# Mutations in a minibinder modelled against a putative acetyltransferase

A tryptophan set in a helix, its broad indole ring flanked by methionine and tyrosine, marks the site considered here on a putative acetyltransferase from Actinomycetes.

Target sequence, possibly a single domain: MGLVSYDERYWGGGFGTEALRMWTTYLFSRTDALRLDFATYSGNPGMITPGRRLGFVEEGRFRRARRWSGGVHDAVVYGALREEWDQMNH

Starting binder, 63 residues: MDKRELAEKFEKIMEKARKFPSPFPGSSFSVSDGDGEPIEYTSEDMFEAIYDVLKERLEEEEQ

Folding the sequences together gives this model.
């Protein structure tokens, strides 16, 4: 089993979600950015699940564009808008 | 938020980031104001920035 990459046993319990929340809040507080996006591979629930919990929306997907962990995945982009972030996560 | 609760959460996040593979190295971050080129960040940039912000908040609360 590929335990070298992401392993939910070590990052479960909301730690990834909390890290992403702090990061997003930090960037919006230190810039005039209208949005924050993250790009990852489609088989990465450790990033996608926290993103969805925090209200990030899938903005794009390029089929079979990402190699990761010996597999071929889609490249996906999720985004958060500043105006929505301010309303949801105050 | 309670200053100690925030610091405790951050310490646990950083402990995991130092010891275990995380989902963030396979990801990148981009911010945009629609006016210029997006600014790109890595997961290492993220953890460093969070650490600095928490350190600043803790120091301000002690004064």
């Amino acid at each position: 089993m590929g335990l070298v990459s992401y392993d939910e046993r070590y990052w479960g319990g909301g730690f990834g979600t909390e890290a992403l929340r702090m990061w997003t809040t930090y960037l919006f507080s230190r810039t005039d950015a209208l949005r924050l996006d993250f790009a990852t591979y489609s088989g990465n629930p450790g990033m996608i699940t926290p993103g969805r919990r925090l209200g990030f929306v899938e903005e794009g997907r390029f089929r079979r564009a990402r190699r990761w962990s010996g597999g071929v995945h889609d490249a996906v982009v999720y985004g958060a808008l500043r105006e929505e972030w301010d309303q949801m996560n105050h | 938020m309670d200053k100690r609760e925030l610091a405790e959460k951050f310490e646990k996040i950083m402990e995991k980031a130092r010891k275990f593979p995380s989902p963030f190295p396979g990801s990148s971050f981009s911010v945009s104001d629609g006016d210029g080129e997006p600014i790109e960040y890595t997961s290492e940039d993220m953890f460093e920035a969070i650490y600095d912000v928490l350190k600043e908040r803790l120091e301000e609360e002690e004064q």

All structures and binding outcomes are computed, and none has experimental support. Each design is compared with the baseline, the best binder up to that point. The first baseline is the starting binder, which has no reliably modelled binding mode.

## The binder's first helix, loop and first strand

The binder bearing P21→I in the loop and E56→K in helix 2 is predicted to engage the target about as tightly as the baseline does. Neither has a dependable pose, so contacts offer no explanation, and the baseline stays.

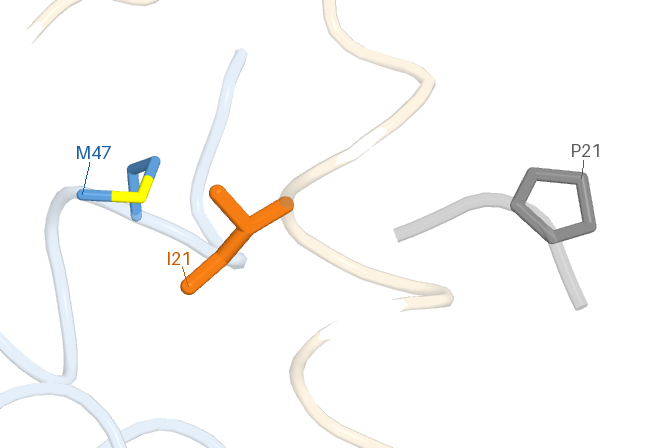
P21→I near target M47, with the old binder overlaid on the new pose; old side chains are gray, new ones orange and target residues blue. The close-ups each come from a single predicted structure, whose polar contacts are dashed; a bond that most other predictions lack is treated as absent in the text.

I13→E in helix 1, with S28→T and S30→K in strand 1, is expected to leave affinity about unchanged. Contacts do emerge: E13 rests against target F15, while T28 and K30 form backbone hydrogen bonds with target A39 and D37. The baseline is nevertheless retained.

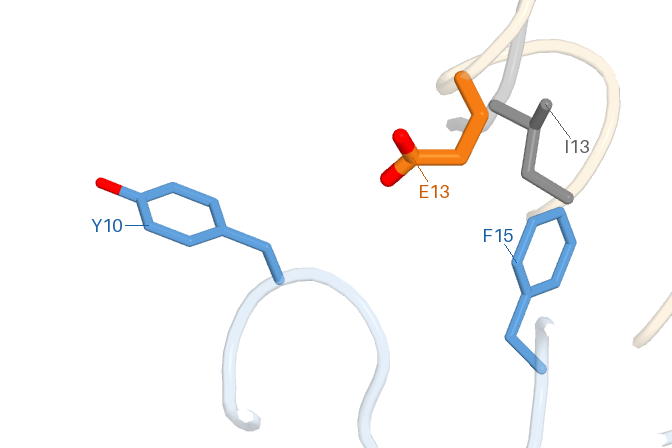
I13→E near target Y10 and F15, with the old binder overlaid on the new pose.

With S27→A and S32→D in the loops and F29→V in strand 1, the predicted hold on the target is looser. Valine offers less hydrophobic surface than phenylalanine, but without a trustworthy pose the cause is unresolved.

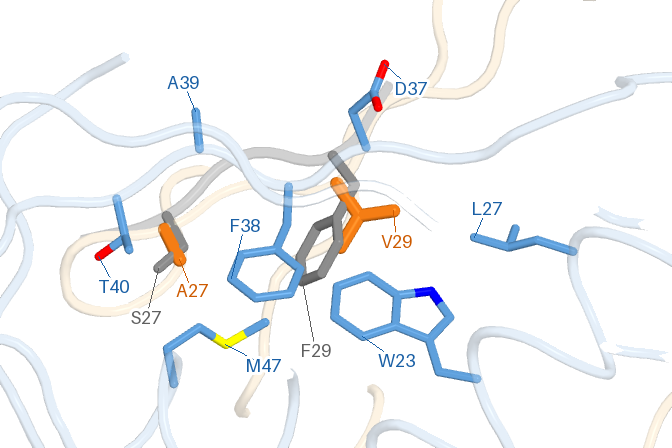
F29→V and S27→A near target W23, F38, T40 and M47.

The variant with A17→G in helix 1, P21→T and F29→R looks like a worse binder than the baseline in the model. Glycine tends to destabilize helices and arginine puts a charge in place of a ring, though again there are no reliable contacts to interpret.

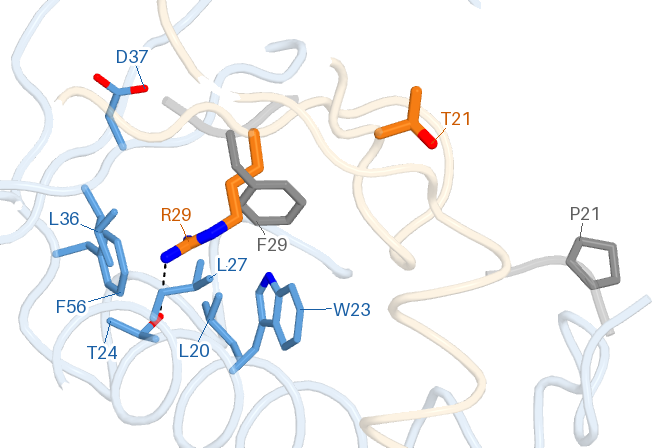
F29→R and P21→T with target W23, L27, L36 and D37.

The binder bearing F20→R and P21→A in the loop, plus F29→N, is predicted to engage the target less tightly than the baseline does. Its placement is also uncertain. Small, charged and polar replacements for F29 have now all accompanied losses, always alongside other mutations.

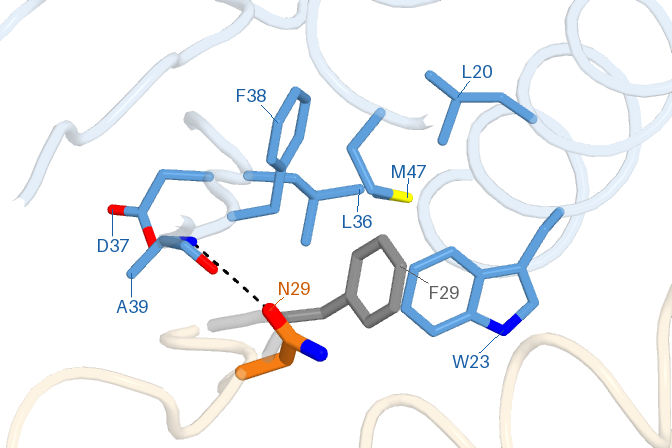
F29→N near target W23, L36, F38 and M47.

K9→R in helix 1, together with I13→E and S28→T, is expected to raise affinity greatly, and this design becomes the baseline. R9 hydrogen-bonds to the backbone of target Y10 and G12 and joins E13 against target F15, while T28 pairs with target A39. Arginine's branched guanidinium group is well suited to bridging backbone carbonyls. The earlier design with E13 and T28 brought no gain, which points toward R9, but it also carried K30, so the credit is not isolated.

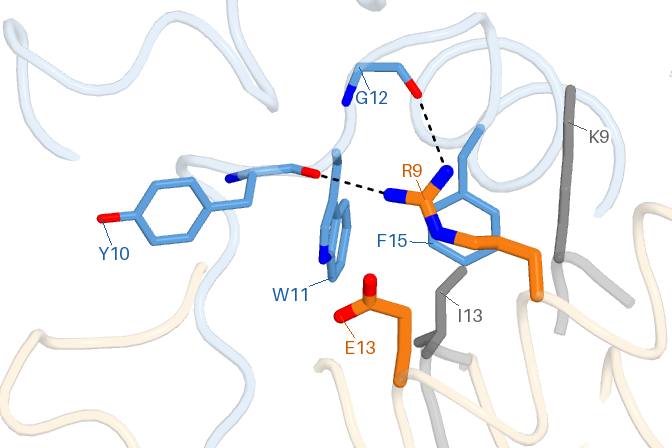
I13→E and K9→R beside target Y10, W11, G12 and F15, with the old binder overlaid on the new pose.

## The strand pairing and its flanking contacts

With S22→Q in the loop, V31→I in strand 1 and M46→L in helix 2, the predicted hold is far looser, and no dependable pose remains. In the baseline, S22 hydrogen-bonds through its backbone to target S5, V31 sits among target L27, A33 and L36, and M46 touches target W11 and W23. Added bulk or branching may disturb any of these fits.

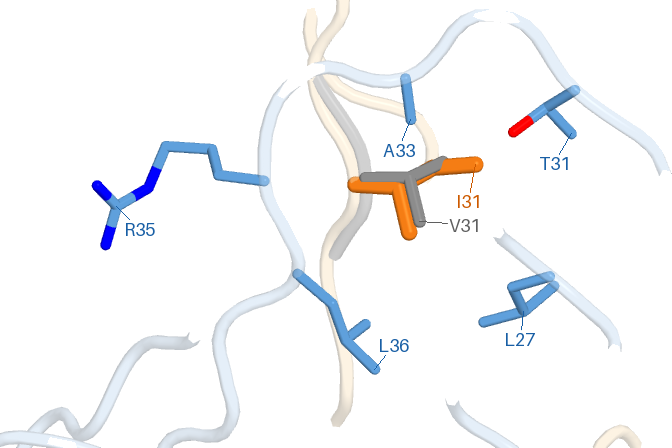
V31→I among target L27, A33 and L36.

The variant with E13→K and K16→E in helix 1, plus F29→V, looks like a far worse binder and cannot be placed reliably. K16 has no persistent target contact, but E13 lies against target F15 and F29 spans target W23, L36, F38 and M47. Valine probably underfills that hydrophobic patch, although the charge reversals may contribute.

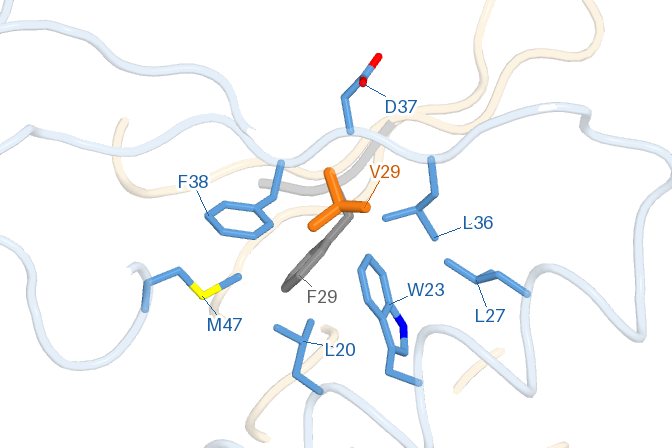
F29→V facing target W23, L36, F38 and M47.

The binder bearing R9→K and, in helix 2, D45→E is predicted to engage the target far less tightly, with no well-defined pose. D45 only grazes target W23, whereas R9 bonds to the target's Y10 and G12 backbone. The likelier cause is that lysine keeps arginine's charge but lacks its hydrogen-bonding geometry.

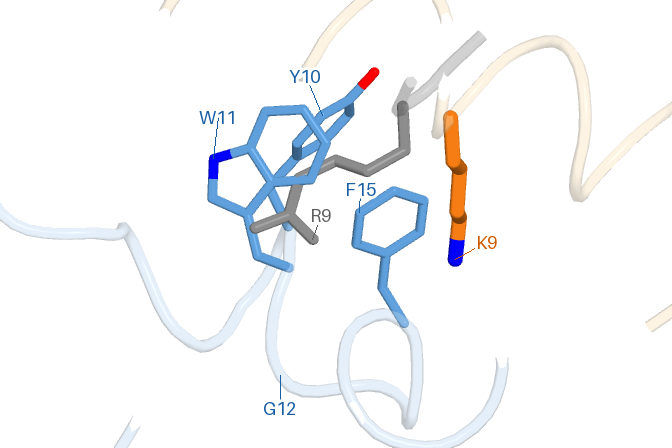
R9→K beside target Y10, G12 and F15.

S22→N with T28→I is expected to lower affinity sharply, and the pose becomes uncertain. The original residues make backbone bonds to target S5 and A39, respectively. Such bonds are possible with either replacement, so side-chain size or conformational preference may be responsible.

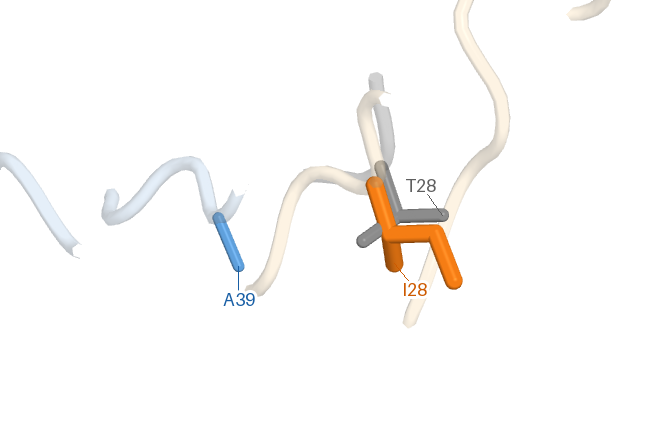
T28→I opposite target A39.

## The second helix and the target's aromatic face

With M46→Q, A49→N and I50→M, all in helix 2, the predicted hold is far looser and the binding mode is lost. All three original residues touch target W23, and between them they also reach W11, M22 and Y26. Polar amides plausibly suit this hydrophobic face poorly.

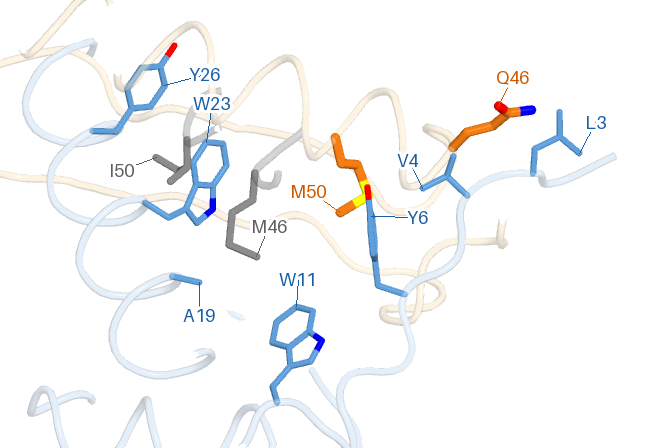
I50→M and M46→Q near target W11, W23 and Y26, with the variant overlaid on the earlier pose.

The variant with S30→T in strand 1 and I50→L and V53→L in helix 2 looks like a better binder in the model and becomes the baseline. T30, a good strand former, keeps the backbone bond to target D37. L50 retains target M22 and W23 and trades Y26 for A19, while L53 only brushes M22 and Y26, the latter a firmer contact for V53. Elsewhere, binder E13 gains a hydrogen bond to target W11, though S27 loses target M47 and A49 loses W23. Leucine's preference for helices may help, but no single mutation can be credited.

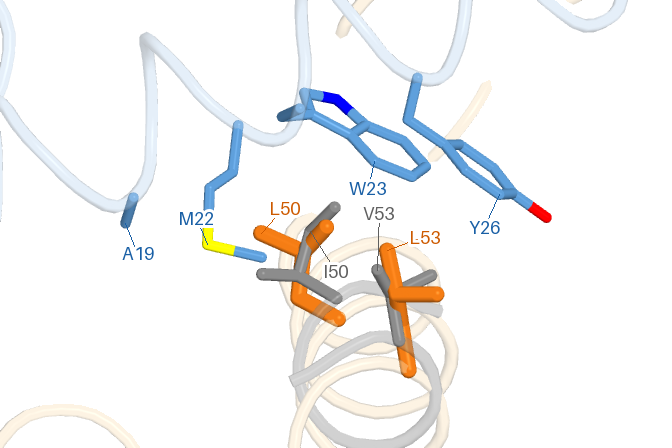
I50→L and V53→L against target A19, M22, W23 and Y26.

The binder bearing L6→F in helix 1 and S27→V and D35→P in the loops is predicted to engage the target far less tightly than the baseline does. F6 adds target A19 and M22 to leucine's contacts with F15 and E18, and position 35 stays clear of the target. V27 touches target M47 but forfeits serine's hydrogen bonds to E8 and T40. Binder E13 also loses its bond to target W11, and M14 and A17 leave target Y6. The extra hydrophobic contact apparently fails to compensate.

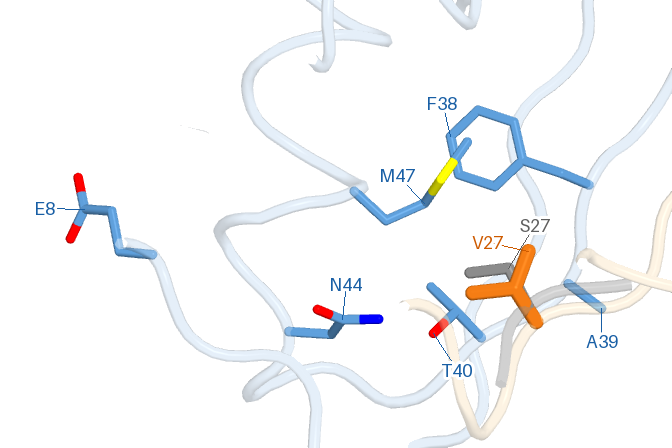
S27→V near target E8, T40 and M47.

S32→E after strand 1, with F47→V in helix 2, is expected to raise affinity, and both mutations enter the baseline. E32 gives up serine's backbone bonds to target L34 and R35, only skimming A33 and L34. V47 keeps target Y6 and W11 but not F15. Binder E13 now also lies against target W11, while E44 loses a bond to target V4. The mostly diminished contacts do not explain the gain, although valine may relieve crowding among the rings.

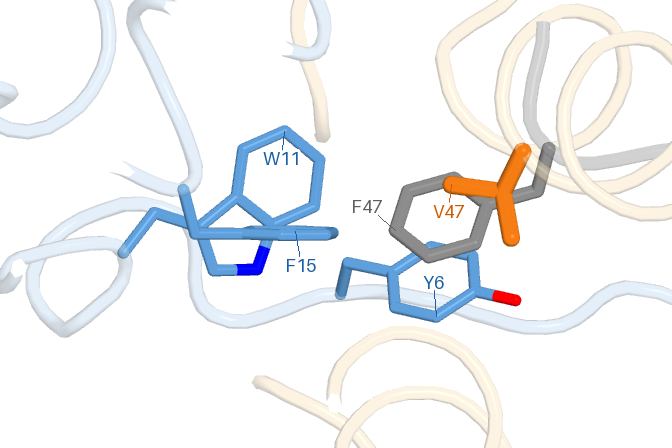
F47→V beside target Y6, W11 and F15.

## The margins of the interface

With L6→F and the loop mutations G34→P and E37→L, the predicted hold is far looser. F6 again extends to target A19 and M22, P34 newly touches target L34, and position 37 makes no lasting contact. Binder E32 gains backbone bonds to target L34 and R35, but the E13 bond to target W11 disappears, as do the contacts of F24 with target Y41 and L50 with target W23. The larger ring may unseat helix 1.

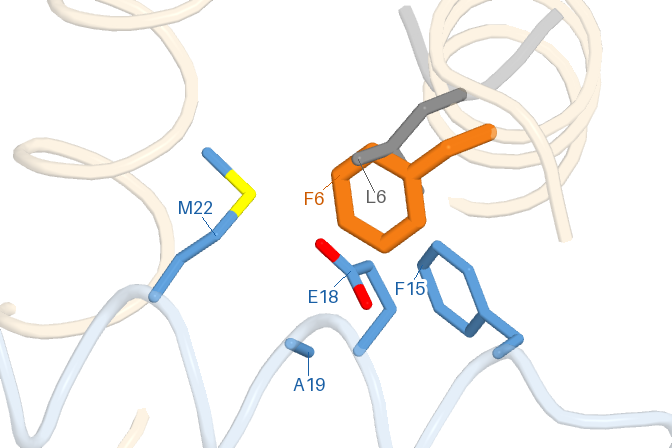
L6→F against target F15, E18, A19 and M22.

The variant with L6→F, V31→I and A49→V looks like a far worse binder in the model. F6 touches only leucine's partners, I31 adds target F28, and V49 presses on target W23 and Y26, where alanine just grazes W23. The pose shifts, breaking binder R9's bonds to target Y10 and G12 and E13's bond to W11. The larger side chains together seem to displace the binder.

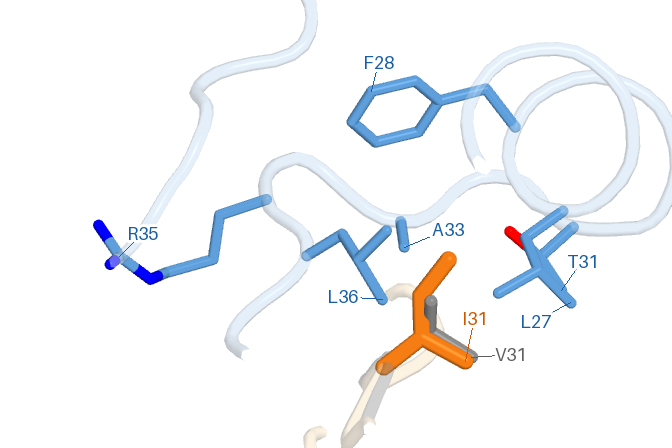
V31→I among target L27, F28, A33 and L36.

The binder bearing D2→T near the N-terminus, V31→I and G34→P is predicted to engage the target far less tightly than the baseline does. Positions 2 and 34 have no sustained target contact before or after, and I31 keeps valine's partners. Yet the binder moves, and R9 loses both bonds to the target backbone. Local contacts do not explain this; isoleucine's bulk or proline's rigidity may contribute.

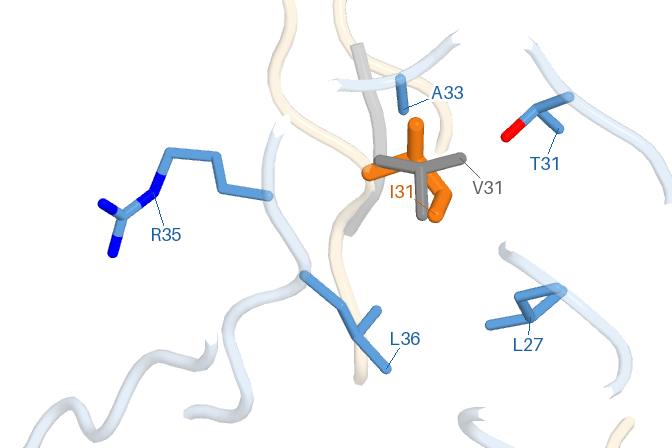
V31→I beside target L27, A33 and L36.

P25→S in the loop, with A49→V, is expected to lower affinity sharply. S25 touches target W68 as proline does, and V49 again meets target W23 and Y26. The pose shifts, taking binder R9's bond from target Y10 and drawing M14 and A17 off target Y6. A more flexible loop or crowding at position 49 could be responsible.

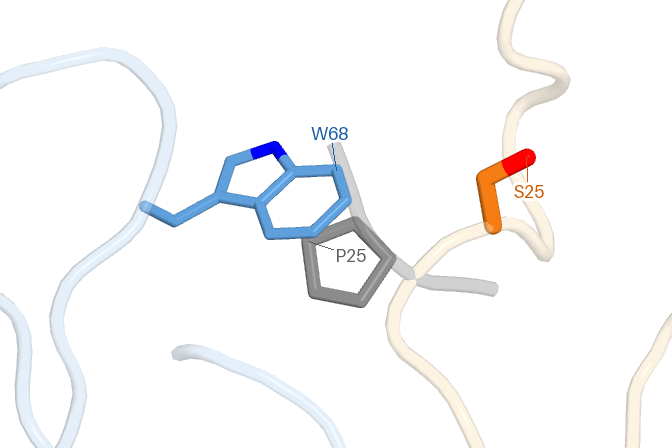
P25→S against target W68, with the old binder overlaid on the new pose.

## What the predictions favor

The best design carries K9→R, I13→E, S28→T, S30→T, S32→E, F47→V, I50→L and V53→L. It has a confidently modelled interface and is predicted to bind far better than the starting binder.

Final sequence: MDKRELAERFEKEMEKARKFPSPFPGSTFTVEDGDGEPIEYTSEDMVEALYDLLKERLEEEEQ

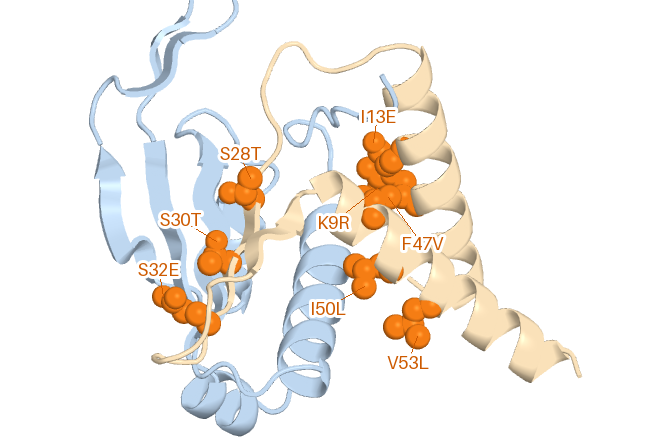
The final complex, with the target pale blue, the binder pale orange and side chains that differ from the start as orange spheres.

Because mutations come in groups, each preference is an inference. The predictions favor arginine at binder position 9, bonded to the target's Y10 and G12 backbone, and glutamate at 13, bonded to target W11. Strand-forming threonines at 28 and 30 pair with target A39 and D37, while small serines at 22 and 27 bond to target S5, E8 and T40.

The hydrophobic surface around target W23 appears to need an aromatic ring at binder position 29 and nonpolar side chains at 46 and 50, with a compact valine at 47 against target Y6 and W11. The predictions disfavor replacing R9 or F29, putting polar amides on the contact face of helix 2, and altering the loop prolines or glycines tested at 25 and 34. They also disfavor added bulk at 6, 31 and 49, where larger side chains often touch more of the target but accompany the loss of hydrogen bonds from helix 1.